On 3-dehydroquinate dehydratase, this minibinder covered a largely hydrophobic patch formed by helices, a strand edge and an adjoining loop, with charged side chains around the rim. The 83-residue starting design met it with two helices and a loop near its C-terminus.

Target sequence: MKVLVINGPNINFLGIREKSVYGTKNYQDLCDYIKLQSKKLGVQVEILQSNIEGEIIGYIQAAYKKYDGIIINPGAYTHYSIAIYDAIKSVSIKTVEVHISNIHSREEFRRKSVTAPACIGQICGFGFYGYIMAIMALLKEDEA

Starting binder: KKKYKYKLKMRPDDDDGDEVDVYYFDTQDDMVKFLEKELDKSIEKAKRDSDDDDESEEDLIKKGVAKFFDRLVVNDFNQFKNN

Computed backbone of the complex, before any changes:
């Protein structure tokens, strides 16, 4: 099984920004964790990051007929990007939305996801492990 | 009452019923370590319980993951703060 992980705006600033919310581990620590755990699960992963909505859309479109699943952390685009929603719907690849923090326990404007309805589910508040849970969800869907 | 920051709901490993166990953790790291340990147990159990010599390691991992993931399907993966 081959999975594309897409990290959106500011995820590359882990370990610098909002340490009380995201902890002190950095973006490389996240990538290393995902690669280590996915290898244990027998899943091939590619990890991409962009702060640019159009690049994220391009990554989603480029996954068409190339990947079995997508894990996406859209960052702030979660809350307003219809364009990302449309891209996920268009490629028809099973997609899991992930957030490191519990977005439902933060500011009210963070509680709505316009992108999650295009996904098979949303996982938030489990830190880096949320990405591993997303892999498990995709493995379960692959059995179907 | 003592308040915990993290609450996890799981089905018991050996129960096919509707029972749900509830676990509480002081830190997210403790919850994640517990989850990692329970996943490893599920994978190793699938490998030990295999009756089919033709099953690949990848297929056995998928079985263990699927079984572990079914224990987590009690609706909500969001962490729960009890503050």
């Amino acid at each position: 099984m081959k999975v594309l992980v897409i990290n959106g705006p500011n995820i590359n600033f882990l370990g610098i920004r909002e340490k009380s919310v995201y902890g002190t581990k950095n973006y490389q620590d996240l990538c290393d964790y995902i690669k280590l755990q996915s290898k244990k699960l027998g899943v091939q992963v590619e990890i991409l990051q962009s702060n640019i909505e159009g690049e994220i859309i391009g990554y989603i479109q480029a996954a068409y007929k190339k990947y079995d699943g997508i894990i996406i952390n859209p960052g702030a685009y979660t809350h307003y990007s219809i364009a990302i929603y449309d891209a996920i719907k268009s490629v028809s690849i099973k997609t899991v939305e992930v957030h490191i923090s519990n977005i439902h326990s933060r500011e009210e404007f963070r509680r709505k996801s316009v992108t999650a309805p295009a996904c098979i589910g949303q996982i938030c508040g489990f830190g880096f492990y949320g990405y591993i849970m997303a892999i498990m969800a995709l493995l379960k869907e692959d059995e179907a | 009452k003592k308040k915990y920051k993290y609450k996890l709901k799981m089905r018991p490993d050996d129960d096919d019923g509707d029972e749900v166990d509830v676990y509480y953790f002081d830190t997210q790291d403790d919850m994640v370590k517990f989850l990692e340990k329970e996943l490893d147990k599920s994978i190793e159990k699938a490998k030990r319980d295999s009756d089919d010599d033709d099953e690949s390691e990848e297929d056995l991992i998928k079985k263990g993951v699927a079984k572990f993931f079914d224990r987590l399907v009690v609706n909500d993966f969001n962490q729960f703060k009890n503050n």

Nothing here was measured experimentally; both the structures and the effects on binding are computational predictions. Each variant was built on, and compared with, the best design so far, called the template.

Carrying A66Y, the binder was predicted to attach about as firmly as before. In its second helix, alanine had only grazed target K140 and E143. Tyrosine lay against both and against L139, whose backbone it hydrogen-bonded, but the extra contacts brought no clear benefit.

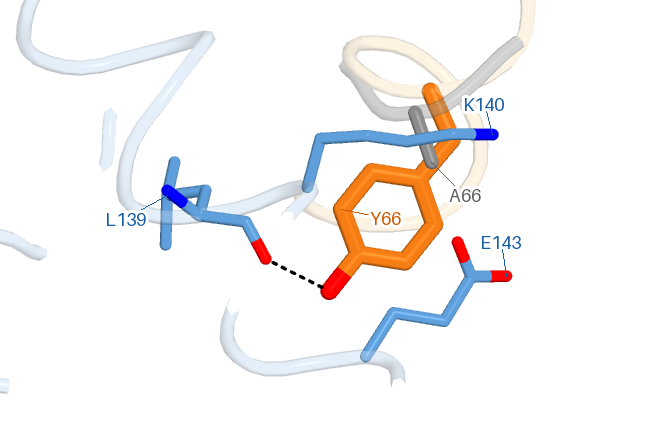
A66Y beside target L139, K140 and E143, with the old side chain gray, the new one orange and target residues blue. In every panel, a dashed line is a polar contact in that particular model; some don't hold up in repeat predictions, and the text doesn't count them.

F77L in the binder's loop was expected to leave affinity intact. Phenylalanine had rested on target F126, whereas leucine met target I123 and formed a backbone hydrogen bond with C124. The trade was apparently even, and the template stayed.

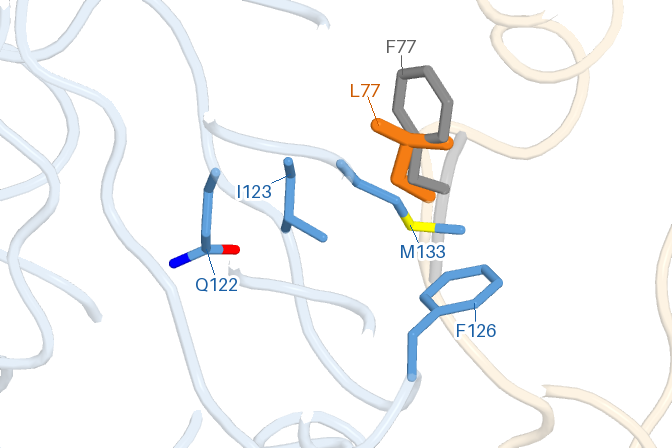
F77L with target Q122, I123, F126 and M133.

For F69E, the computed consequence was a large loss in binding. The ring on the second helix had covered target M136, A137 and K140, and with glutamate the binder could not be placed reliably. A charge was probably a poor replacement on such an oily surface.

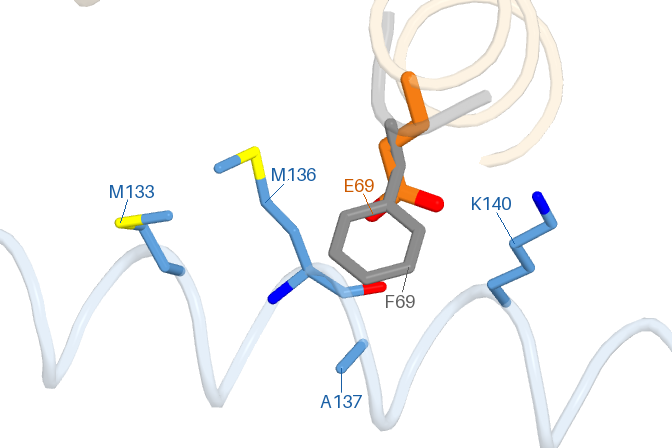
F69E with target M133, M136, A137 and K140.

When the binder took on A66I, its predicted engagement was enhanced. Isoleucine settled against target L139, K140 and E143, and binder K62 also reached target E143. Its compact, branched shape may have suited a space that alanine left open better than tyrosine's ring did. This became the template.

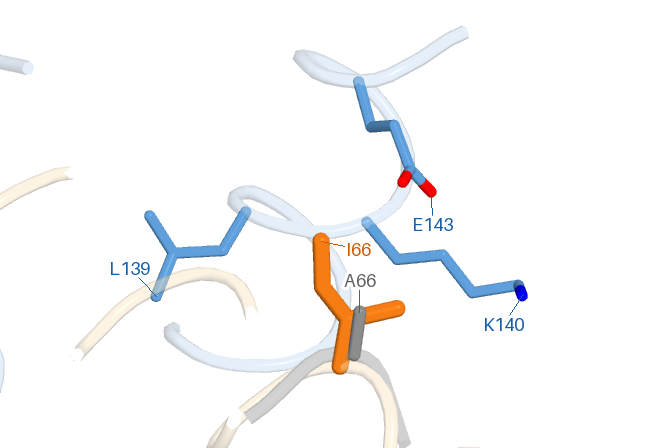
A66I with target L139, K140 and E143.

According to the prediction, K62V bound about as well as the template. The second-helix lysine had touched target L139 and E143 and formed a salt bridge with D142. Valine merely brushed L139, and binder V65 and I66 lost touch with it, so these rim contacts seemed dispensable. Lysine was retained.

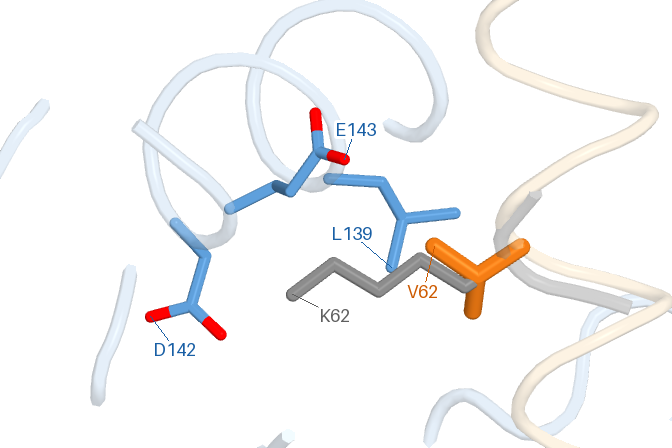
K62V with target L139, D142 and E143.

After V74F+F77N, the binder showed a gain in computed affinity, and both loop substitutions were carried forward. Position 74 went from no steady contact to skimming target Q122 and I123, while position 77 let go of target F126. Elsewhere, binder L8 reached F126, and binder N78 and Q79 hydrogen-bonded to target Q122. The loop may have found a better seat, though neither substitution can be credited alone.

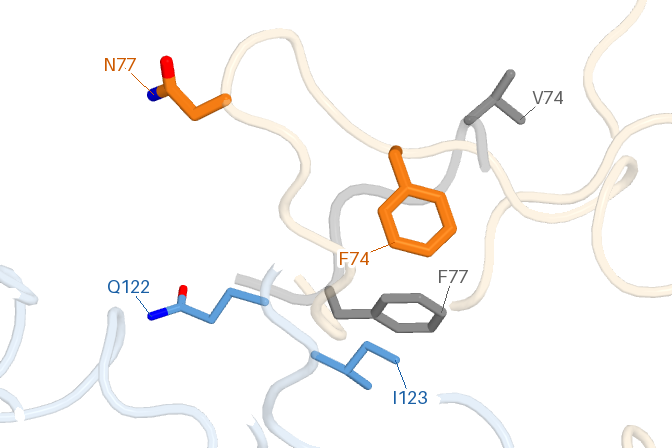
V74F+F77N with target Q122 and I123, the old binder laid onto the new pose.

Carrying L35W+F80S, the binder was predicted to attach far less firmly, and no dependable bound arrangement emerged. L35 in the first helix had leaned on target F126 and Y129. F80 in the loop had contacted target F126 and M133 while pairing its backbone with Q122 and C124. Crowding by tryptophan, loss of the phenylalanine ring, or both could have been responsible.

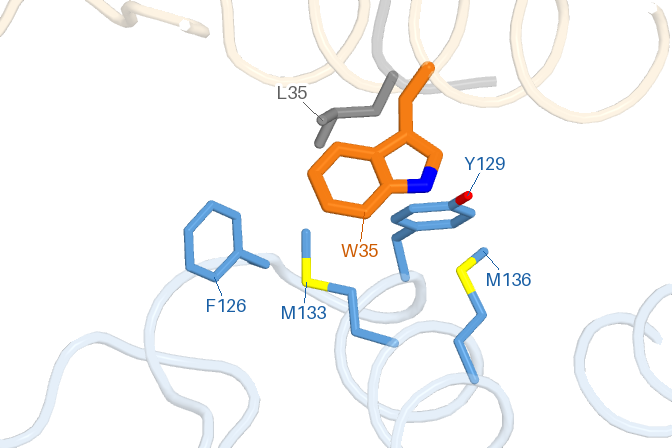
L35W with target F126, Y129, M133 and M136.

V65A in the second helix was expected to raise affinity, and it joined the template. Both side chains touched target M136, but the pose shifted: binder Q28 gained contact with target G127, binder F68 with Y129, and binder F69 with M133. Some contacts went, including binder K62's salt bridge. The smaller side chain plausibly let the neighboring rings settle more snugly.

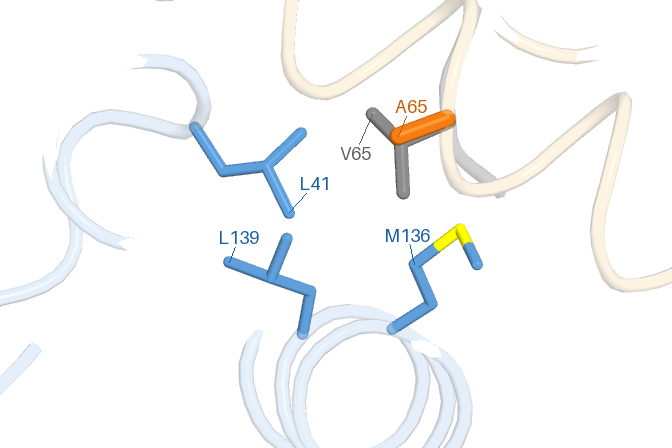
V65A with target L41, M136 and L139.

N77R made no real difference to modelled complex formation and was not kept. The loop asparagine by then lay against target H104, while arginine found no steady partner, suggesting that little depended on this side chain.

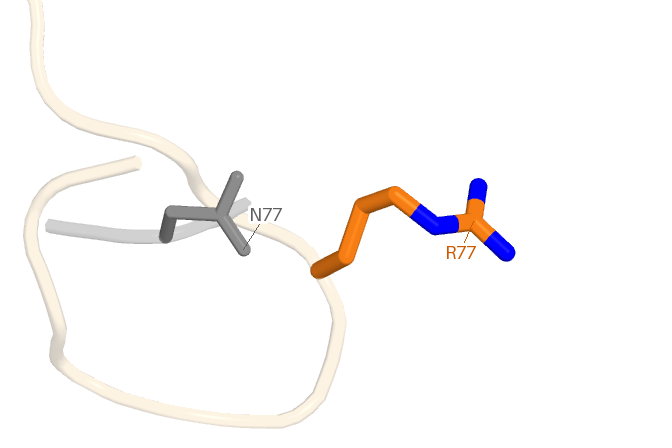
N77R, the old binder laid onto the new pose, with no target residue close enough to draw.

With Q28L+F80M, predicted engagement was preserved. In the first helix, leucine kept glutamine's contact with target F126 but lost G127. As the pose shifted, position 80 moved from target G121, I123 and A137 to F126 and M133, adding a backbone hydrogen bond to C124. One hydrophobic arrangement seemed to replace another, and the template stood.

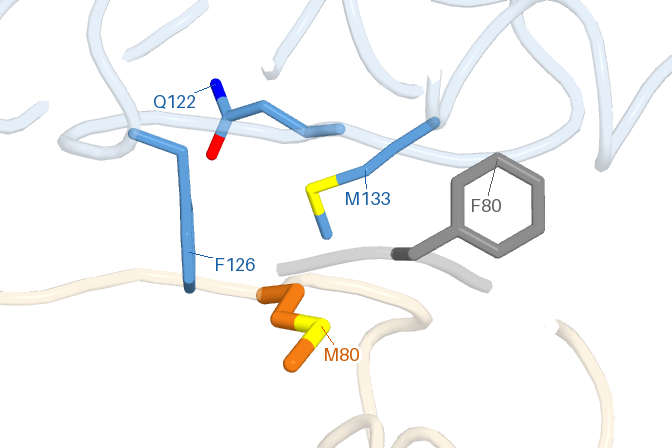
F80M with target Q122, F126 and M133, the old binder laid onto the new pose.

The prediction had L39W binding worse than the template. The first-helix leucine had touched target M136, and tryptophan reached Q37 and L41 as well. However, binder I61, K62 and I66 each lost a contact, as though the bulky ring had nudged the second helix aside.

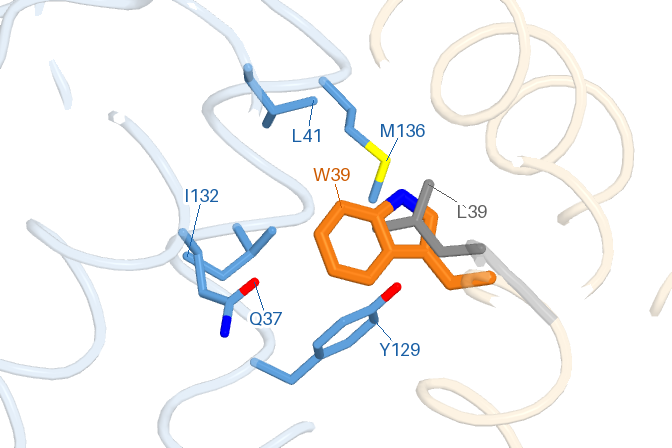
L39W with target Q37, L41, Y129, I132 and M136.

After M31I+N78Y, computed affinity fell. Position 31 in the first helix stayed on target F126. In the loop, asparagine had touched F126 and hydrogen-bonded to the backbone of target C124, whereas tyrosine lay on I123 instead. Losing that bond may have mattered, but the two substitutions were not separated.

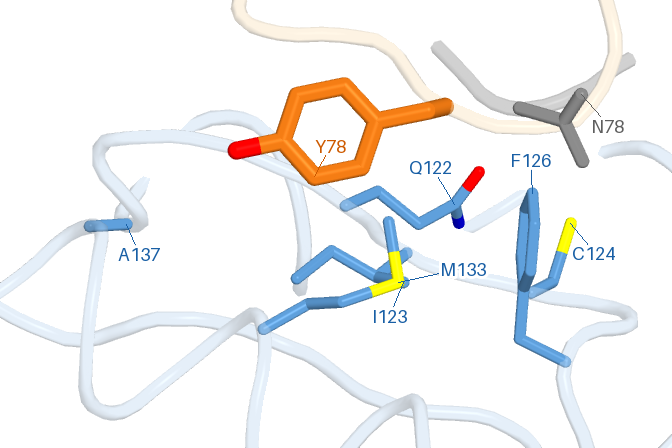
N78Y with target Q122, I123, C124, F126, M133 and A137.

Carrying F69W, the binder was predicted to hold on with roughly equal firmness. Tryptophan kept the contacts with target M133, M136 and A137 and added I123 and K140, while binder Q28, F68 and F74 each gave one up. The site apparently accepted a larger aromatic without rewarding it, and phenylalanine stayed.

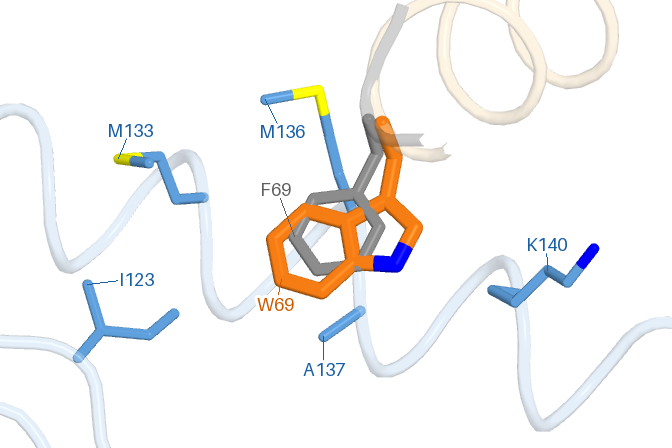
F69W with target I123, M133, M136, A137 and K140.

E36A in the first helix was expected to leave affinity much the same, and was not adopted. Glutamate had hydrogen-bonded to target Y33 and rested against Y129; alanine, in a shifted pose, scarcely reached Y129. The bond may have been worth little in competition with water, or new loop bonds to target Q122 may have compensated.

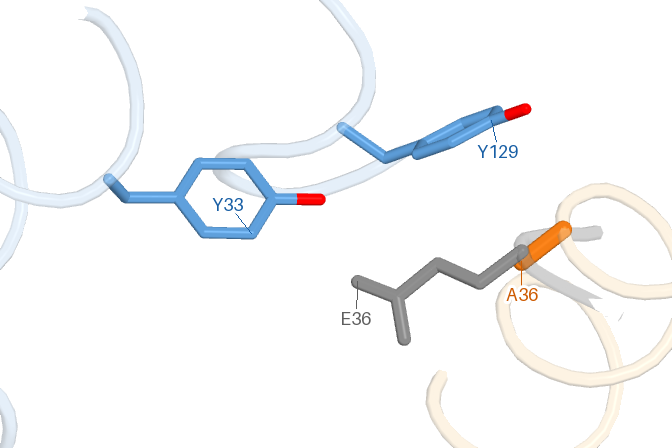
E36A with target Y33 and Y129.

For I66L, the modelled consequence was a loss in binding. Leucine met the same target residues as isoleucine, L139, K140 and E143, so its own contacts did not explain the result. Its different branching may have disturbed the wider fit, since binder L39, F68 and F69 lost contact with target M136, Y129 and M133, respectively.

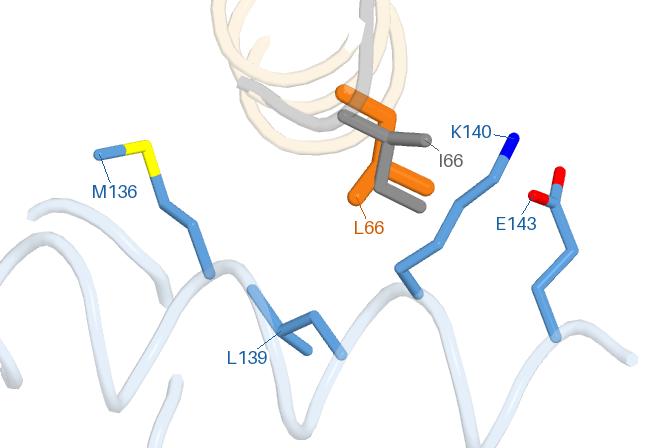
I66L with target M136, L139, K140 and E143.

When the binder took on L72G, its predicted engagement was severely impaired. The loop leucine had sat against target M133, and glycine made no lasting contact. Binder F68, F69 and F74 also lost contacts. Glycine probably both removed a hydrophobic anchor and loosened the loop.

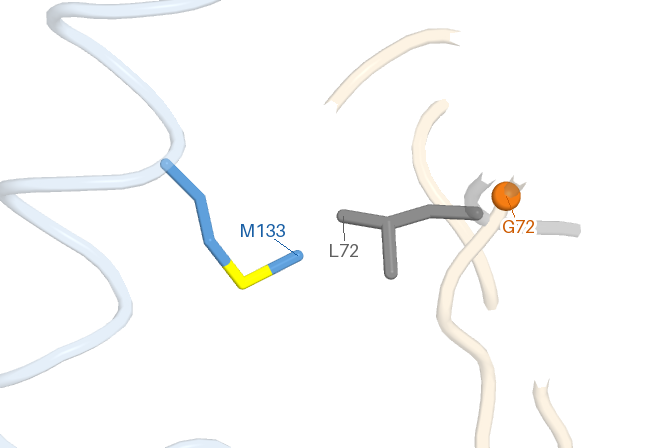
L72G with target M133.

According to the prediction, F80Y+K81R bound much like the template, which stayed. Tyrosine reproduced phenylalanine's contacts with target G121, I123 and A137 and its backbone bond to Q122. Next along the loop, lysine had grazed target I120 and G121, while arginine made a backbone hydrogen bond to G121. Both substitutions conserved the side chain's character, which may explain the tolerance.

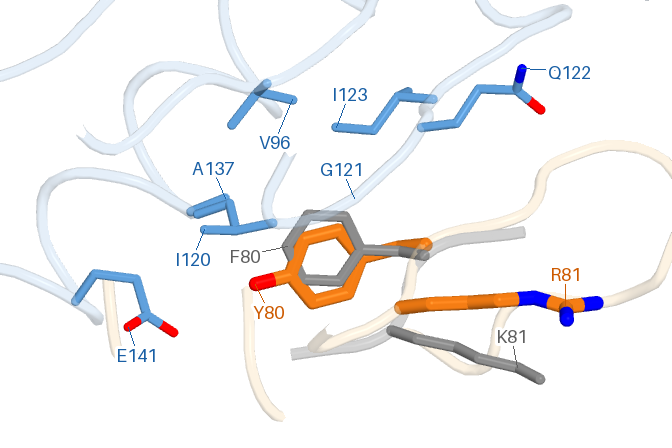
F80Y+K81R with target V96, I120, G121, Q122, I123, A137 and E141.

After L35F+F69S, the binder showed a large loss in computed affinity. Position 35 kept target F126 and Y129 and added M133, but serine at 69 held only target M136, giving up M133 and A137. The F69E result made the missing ring the likelier cause, though a cost from L35F could not be excluded.

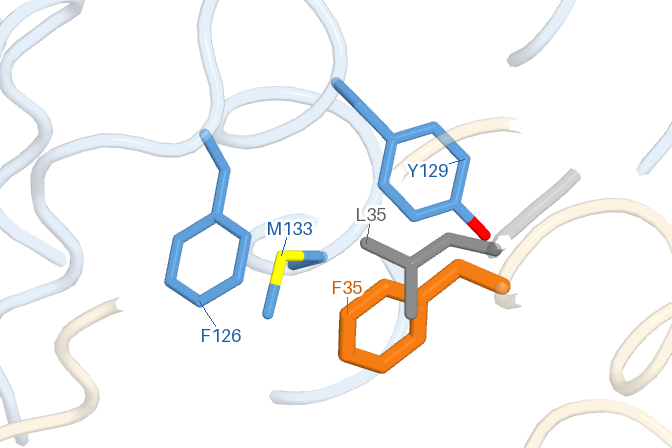
L35F with target F126, Y129 and M133.

The best design overall carried V65A+A66I+V74F+F77N and was predicted to bind far better than the start, with a confidently modelled interface.

Final binder: KKKYKYKLKMRPDDDDGDEVDVYYFDTQDDMVKFLEKELDKSIEKAKRDSDDDDESEEDLIKKGAIKFFDRLVFNDNNQFKNN

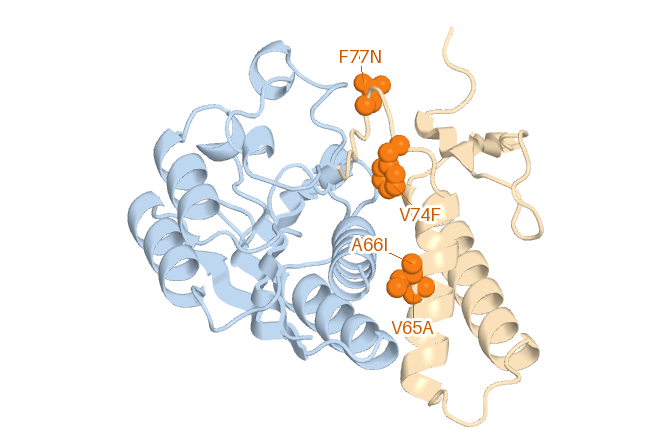
The whole final complex, with the target pale blue, the binder pale orange and side chains that differ from the start as orange spheres.

Against this target, the predictions favored a hydrophobic core over target F126, Y129, M133, M136 and A137. On the binder, that meant an aromatic at 69, leucine at 72 and leucine rather than tryptophan at 39. Leucine at 35 also sat in this core, though it was only changed in pairs. Along the second helix, shape seemed to count for more than size, with small alanine favored at 65 and branched isoleucine at 66.

The favored binder loop followed target G121 to C124, with F74, a hydrogen-bonding N78 and a large, mostly nonpolar residue at 80, although that evidence also came from paired substitutions. Binder positions 36, 62 and 77 were forgiving. The predictions argued against a charged or small polar residue at 69, glycine at 72, leucine at 66 and tryptophan's bulk at 39.